# Designing a minibinder for a hemerythrin-like protein

The target is a hemerythrin-like domain-containing protein from Methylococcales.

Target sequence: MLATEHLMKEHQLILKYVALLESYVELSTKNREPSLLFEKAPVFLQFIHEFADEFHHAKEETILFRYLEQPGVLTHCNPIPQMLNEHGKARELVLNMENALLSNDIDKLAINGVEYARLLKEHIYKEDNILYPMGERGLSDIAKSSLLKEYAETDERLDSQSIWCQYEALAADLESQLN

Starting binder: SLEDIFSKSSSSSEERSKRYIALAKRASNSSLSDKDRHLFFLDFMEDFYDFLVEQGNENPAEELKKVLKDLLEIFPENKEEIEKIFNAFISFLQ

The predicted pose of the binder on its target:
């Protein structure tokens, strides 16, 4: 399995969490129950920091993008500066969500949460359907094997099995509370 | 030499676009999987964009948008898929 295929599996969990975030925002505004979104916002922020940013985007930024930037790999256009910019925009939205939580500002929390979800969905689509296929075509077999090895070594250091187990369980818990 | 004659032969943006559209029509008549069709659109966009840049086109993204309109007529059942991937690709050109 390619390193990009592993990263796309990580995208599926991120997409699940942003869909849940949207559902909690909708429930809070539709039913006028802002306490539920405030109660669960720390769980969403924990996921975003630990899984989406420190686990997933860090591997993209420190491993994948370094391989993709090698000469001859991305020959038609270079999406990486835009992807890095969007990682930065996502981090800004997270800071806005955190500040909203601290100031008990439900409207700011909801607006930035929905904007985060929209950004991530568009971002992941571009990675899965444009950037990653371009990289898979442009990387040599040797480079793909080296990339996969470095990805696997990093996952082992980060205790990937534990991180996956934790956040899959939290997602199931969040889903159960929507009903 | 014949090689020099053919290598100096150039096609206009309009002629190249017609060739790509003809290839798309032949592809639309094929039994492509969803994945293979998606890769066809990506390859199509990359090749046509590279050609436009090589020819010194003033606005390659605008020419891609014109070709998009033609592709939507060729693949009427895939309009949402085609618009999404083309718009995503074009966003990387800015």
């Amino acid at each position: 399995m390619l390193a990009t295929e592993h990263l796309m599996k990580e995208h599926q969990l991120i997409l699940k969490y942003v869909a849940l975030l949207e559902s909690y925002v909708e429930l809070s505004t539709k039913n006028r129950e802002p306490s539920l979104l405030f109660e669960k916002a720390p769980v969403f922020l924990q996921f975003i920091h630990e899984f989406a940013d420190e686990f997933h985007h860090a591997k993209e930024e420190t491993i994948l993008f370094r391989y993709l930037e090698q000469p001859g790999v991305l020959t038609h256009c270079n999406p990486i500066p835009q992807m890095l910019n969007e990682h930065g925009k996502a981090r800004e939205l997270v800071l806005n969500m955190e500040n909203a939580l601290l100031s008990n500002d439900i409207d700011k929390l909801a607006i930035n949460g929905v904007e985060y979800a929209r950004l991530l969905k568009e971002h992941i689509y571009k990675e899965d359907n444009i950037l990653y296929p371009m990289g898979e075509r442009g990387l040599s077999d040797i480079a793909k094997s080296s990339l996969l090895k470095e990805y696997a070594e990093t996952d082992e250091r980060l205790d990937s099995q534990s991180i996956w187990c934790q956040y899959e369980a939290l997602a199931a818990d969040l889903e159960s509370q929507l009903n | 030499s014949l090689e020099d004659i053919f290598s100096k032969s150039s096609s206009s943006s309009e002629e190249r676009s017609k060739r790509y559209i003809a290839l798309a029509k032949r592809a639309s008549n094929s039994s492509l999987s969803d994945k293979d069709r998606h890769l066809f659109f990506l390859d199509f966009m990359e090749d046509f964009y590279d050609f436009l840049v090589e020819q010194g086109n003033e606005n390659p993204a605008e020419e891609l948008k014109k070709v998009l309109k033609d592709l939507l007529e060729i693949f009427p059942e895939n309009k949402e898929e085609i618009e999404k991937i083309f718009n995503a690709f074009i966003s990387f050109l800015q």

Every structure and outcome here is a computed prediction, not a measurement.

## Glu3→Ser

Binder Glu3, in helix 1, has no steady contact with the target. With serine there, the predicted interaction keeps about the same strength. Serine makes no contact either, and the starting design remains the parent sequence.

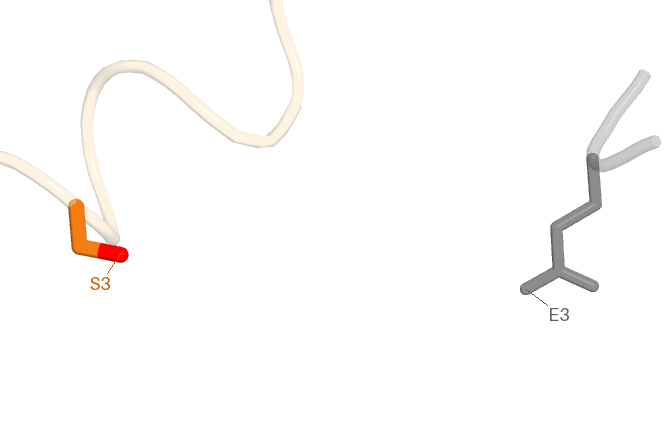
Glu3→Ser, overlaid on the new pose, with the old side chain gray and the new one orange; target residues, blue elsewhere, are too distant to appear. In every panel, a dashed line is a polar contact in that particular model; some don't hold up in repeat predictions, and the text doesn't count them.

## Phe92→Arg

Binder Phe92, in helix 5, nestles against target Pro79, Gln82, Met83, Lys126 and Ile130. The model says arginine greatly weakens the interface. No reliable binding pose emerges, probably because a charged group suits this largely nonpolar pocket poorly.

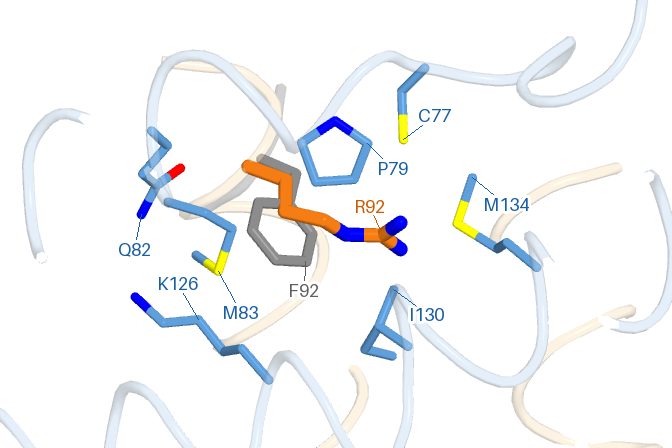
Phe92→Arg, laid onto the parent's pose, among target Pro79, Gln82, Met83, Lys126 and Ile130.

## Leu2→Phe and Phe89→Tyr

Binder Leu2, in helix 1, lies clear of the target, while Phe89, in helix 5, rests on target Ile130. This candidate is predicted to bind more tightly and becomes the parent sequence. Tyr89 keeps that contact and also reaches target Cys77, while Phe2 stays off the interface. The added reach may help, but neither replacement is tested alone.

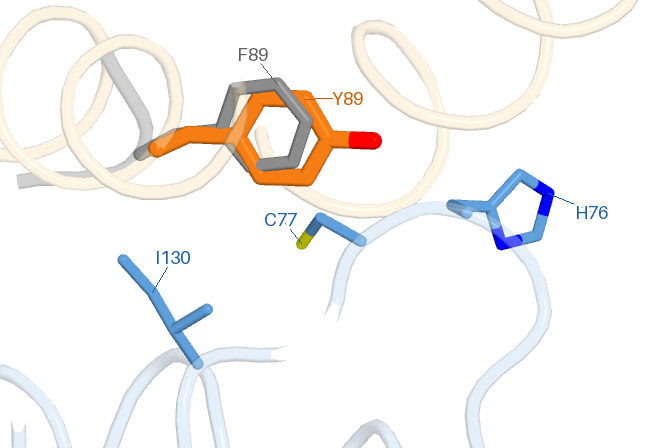
Phe89→Tyr beside target His76, Cys77 and Ile130.

## Asp43→Glu

Binder Asp43, in helix 3, forms a salt bridge with target Arg137. Glutamate reinforces the modelled interaction and is carried forward. The bridge persists, perhaps more comfortably with a longer side chain. Binder Tyr89 also gains contact with target Met134, while binder Leu39 and Asp50 lose their packing against target Pro133 and His76, respectively.

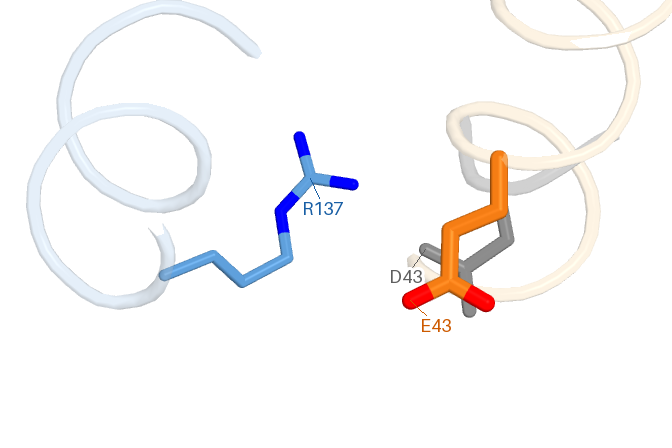
Asp43→Glu next to target Arg137.

## Tyr89→Phe and Phe92→Tyr

Binder Tyr89 touches target Cys77, Ile130 and Met134, and Phe92 fills the neighboring pocket. With both replaced, the predicted interaction loses a great deal of strength against the parent sequence.

Phe89 no longer reaches target Cys77. Tyr92 does, and hydrogen-bonds to the backbone of target Lys126, but binder Glu43 loses its salt bridge. A hydroxyl may fit poorly in the pocket, though the two effects cannot be separated.

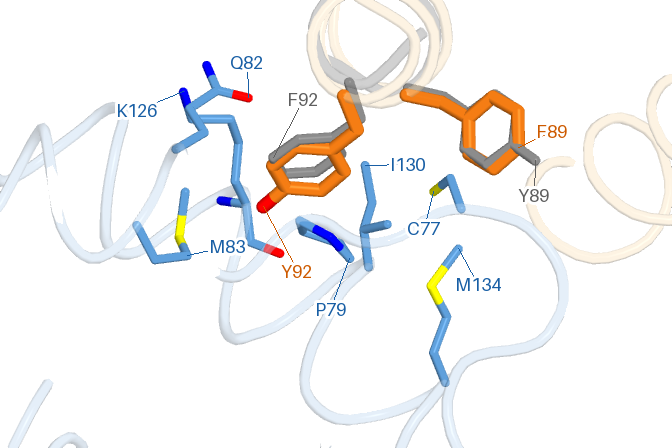
Tyr89→Phe and Phe92→Tyr among target Cys77, Pro79, Met83, Lys126, Ile130 and Met134.

## Ala88→Arg

Binder Ala88, in helix 5, sits against target Tyr125 and Lys126. According to the model, arginine weakens the interface. It adds a salt bridge to target Glu122, but binder Glu43 loses its own, and Tyr89 leaves target Cys77 and Met134. The bulkier residue may shift how the helices sit.

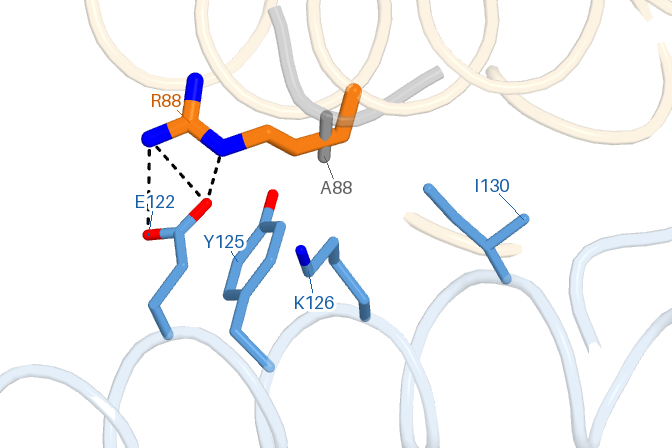
Ala88→Arg near target Glu122, Tyr125 and Lys126.

## Glu46→Met

Binder Glu46, in helix 3, lies against target His76 and forms a salt bridge with target Arg137. The methionine candidate is expected to bind less tightly than the parent sequence. Met46 touches target His76 and Met134 but cannot pair with arginine, a likely cost. Binder Tyr89 also slips off target Ile130 and Met134.

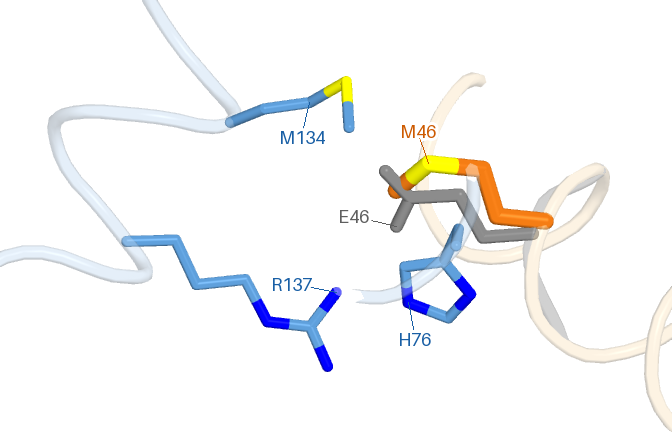
Glu46→Met with target His76, Met134 and Arg137.

## Ser28→Leu

Binder Ser28, in helix 2, makes no lasting contact with the target. Leucine strengthens the computed interaction and joins the parent sequence. The contacts do not explain why: Leu28 is also off the interface, and binder Tyr89 loses touch with target Met134.

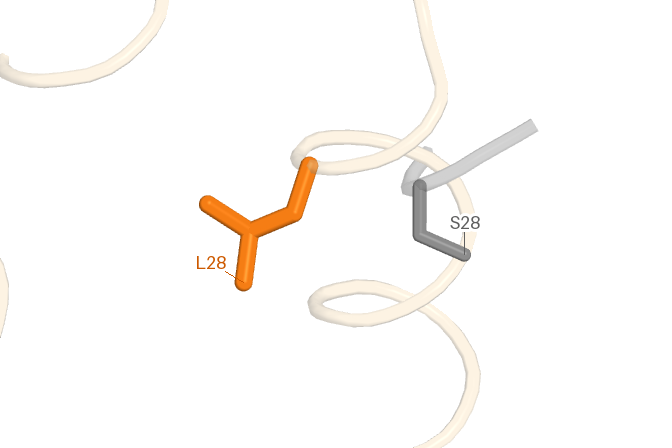
Ser28→Leu, with no target residue close enough to draw.

## Lys84→Arg

Binder Lys84, in helix 5, leans on target Tyr125. The arginine candidate roughly matches the predicted strength of the parent sequence and is not kept. Arg84 preserves the contact and adds a salt bridge to target Glu122, which may be worth little if water competes for both charges.

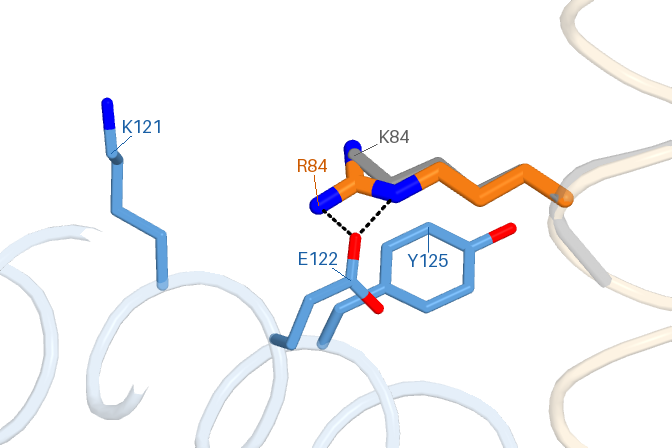
Lys84→Arg near target Lys121, Glu122 and Tyr125.

## Asp47→Tyr

Binder Asp47 belongs to helix 3 but does not steadily touch the target. In the model, tyrosine leaves interface strength about the same, so the parent sequence stands. Tyr47 finds no partner, and binder Glu43 loses its salt bridge at no evident cost.

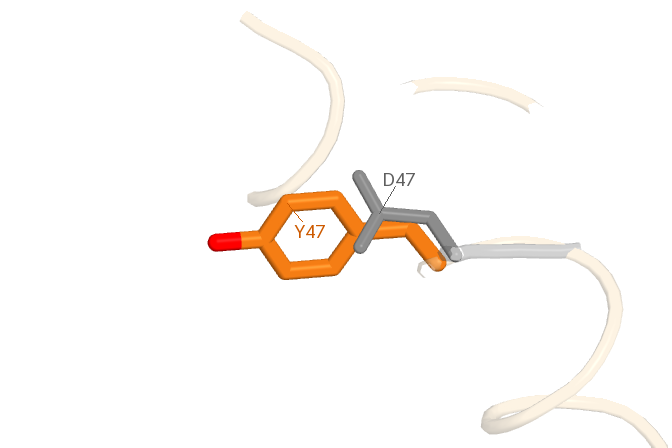
Asp47→Tyr, with no target residue within drawing range.

## Leu42→Gln

Binder Leu42, in helix 3, presses against target Ile130. The glutamine candidate is predicted to bind far less tightly. Gln42 still touches that isoleucine and hydrogen-bonds to its backbone, but binder Glu43 loses its salt bridge and Tyr89 leaves target Cys77. One likely problem is placing a polar amide against a greasy patch.

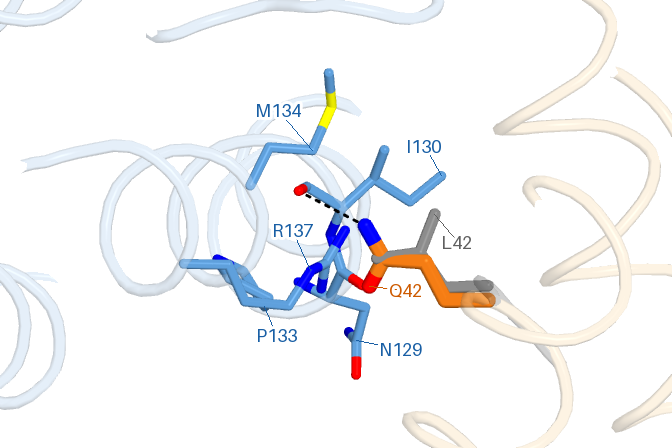
Leu42→Gln facing target Asn129, Ile130, Pro133, Met134 and Arg137.

## Leu42→Asn and Glu46→Asp

Binder Leu42 covers target Ile130, while Glu46 engages target His76 and Arg137. Together, these replacements severely undermine the modelled interaction.

Asn42 hydrogen-bonds to target Arg137 and the backbone of Asn129 and Ile130. Asp46 keeps the salt bridge and hydrogen-bonds to target His76, while binder Glu43 loses its bridge. The new bonds may not repay the lost hydrophobic packing, although either replacement could contribute.

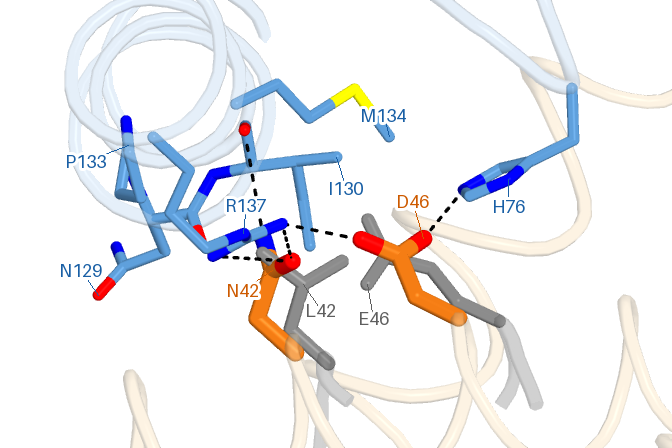
Leu42→Asn and Glu46→Asp near target His76, Asn129, Ile130 and Arg137.

## Leu42→Lys and Ala88→Ser

Binder Leu42 meets target Ile130, and Ala88 meets target Tyr125 and Lys126. This candidate's predicted interaction falls far below that of the parent sequence, and the model cannot place it with confidence. A positive charge near target Ile130 and Arg137 is a plausible cause, but the serine's share is unknown.

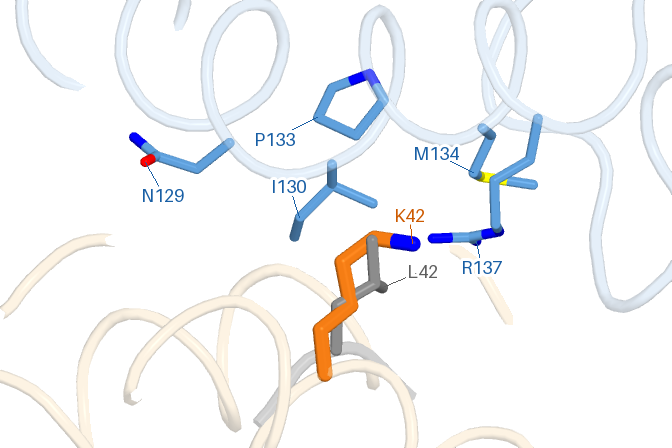
Leu42→Lys near target Ile130, Pro133, Met134 and Arg137.

## Glu46→Ser and Phe92→Leu

Binder Glu46 spans target His76 and Arg137, and Phe92 occupies the pocket by target Met83. The model says this pair weakens the interface. Ser46 holds no steady contact, and Leu92 stays in the pocket without reaching the methionine. Both side chains may simply be too small, and their costs cannot be told apart.

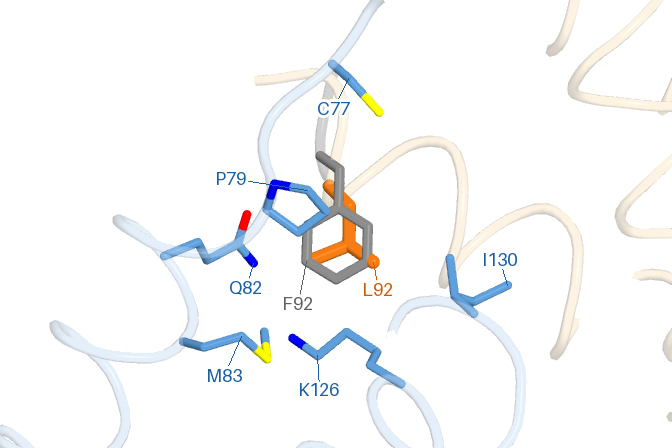
Phe92→Leu among target Pro79, Gln82, Met83, Lys126 and Ile130.

## Asp50→Gly

Binder Asp50, in helix 3, hydrogen-bonds to target His76. The glycine candidate is expected to bind about as tightly as the parent sequence and is not adopted. Gly50 only grazes the histidine, and binder Glu43 loses its salt bridge, while Leu42 gains contact with target Pro133 and Met134. The hydrogen bond seems dispensable, or the new packing offsets its loss.

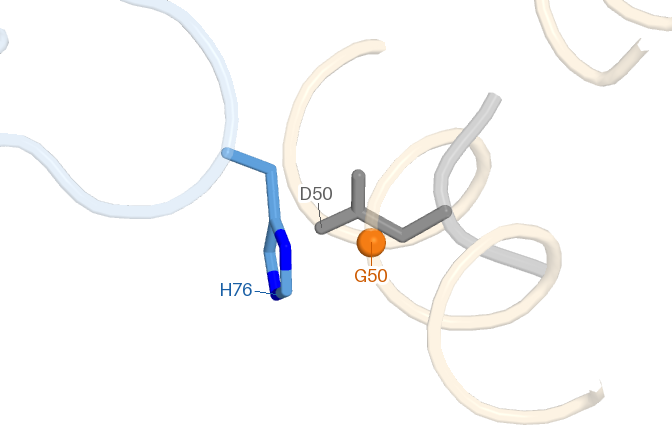
Asp50→Gly beside target His76.

## Glu46→Asp

Binder Glu46, the partner of target His76 and Arg137, is now shortened with no other replacement. This undermines the predicted interaction. Asp46 keeps both partners and adds a hydrogen bond to the histidine, yet binder Glu43 loses its bridge and Tyr89 leaves target Cys77. The shorter reach may force its surroundings to adjust, suggesting that length matters as well as charge.

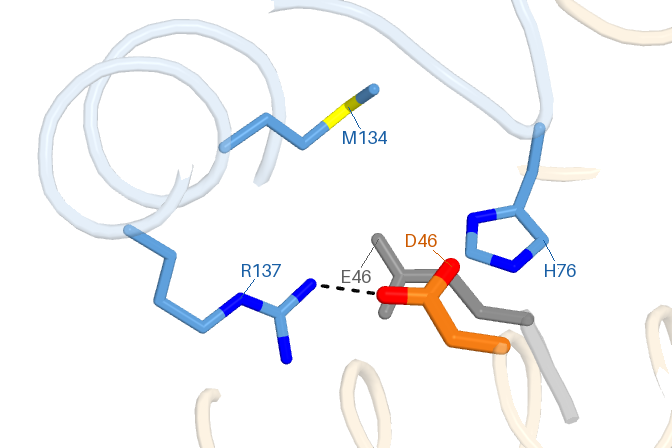
Glu46→Asp with target His76, Met134 and Arg137.

## Leu42→Tyr

Binder Leu42 rests on target Ile130. With tyrosine there, the computed interaction stays about as strong, and the parent sequence is unchanged. Tyr42 spreads across target Ile130, Pro133, Met134 and Arg137 and hydrogen-bonds to the Met134 backbone, while binder Glu46 loses its salt bridge. The ring probably supplies the nonpolar surface that glutamine and asparagine lack.

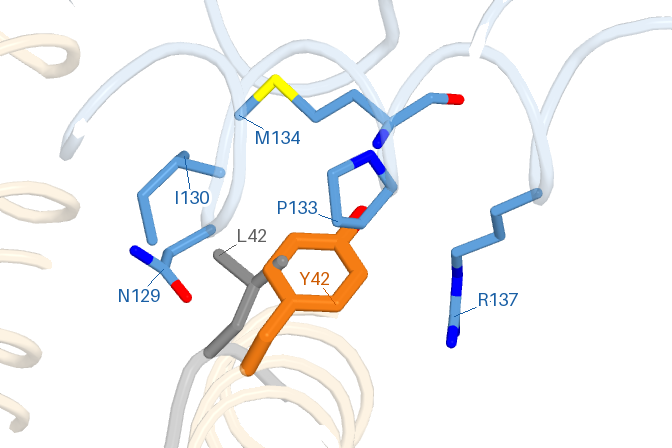
Leu42→Tyr against target Ile130, Pro133, Met134 and Arg137.

## The final design

The best design carries Leu2→Phe, Ser28→Leu, Asp43→Glu and Phe89→Tyr. It is predicted to bind far better than the starting design, with a confidently modelled interface.

Final binder: SFEDIFSKSSSSSEERSKRYIALAKRALNSSLSDKDRHLFFLEFMEDFYDFLVEQGNENPAEELKKVLKDLLEIFPENKEEIEKIFNAYISFLQ

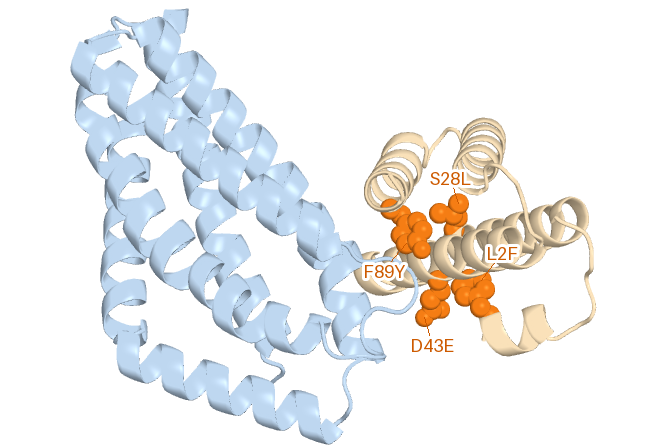
The final complex, with the target pale blue, the binder pale orange and the replaced side chains as orange spheres.

## What this target wants from a binder

The predictions favor a hydrophobic center around target Ile130, supplied by binder helices 3 and 5. Binder position 92 does best with phenylalanine, and position 42 with leucine or, about equally, tyrosine. Tyrosine is favored at 89, though its gain comes together with Phe2, and alanine beats arginine at 88. Binder His38 and Ile85, never varied, add hydrogen bonds to target Asn129 and Tyr125, respectively.

Near target Arg137, the predictions favor glutamate at binder positions 43 and 46. Position 46 is sensitive to both methionine and aspartate, whereas the salt bridge from 43 sometimes disappears without penalty. Positions 3, 47, 50 and 84 tolerate the replacements tried, and leucine at 28 helps for reasons the contacts do not reveal.

The things to avoid, by these predictions, are amides or lysine at 42, arginine at 88 or 92, and shorter side chains at 46. An extra hydrogen bond or salt bridge is not enough to improve a candidate, especially when it disturbs the packing already in place.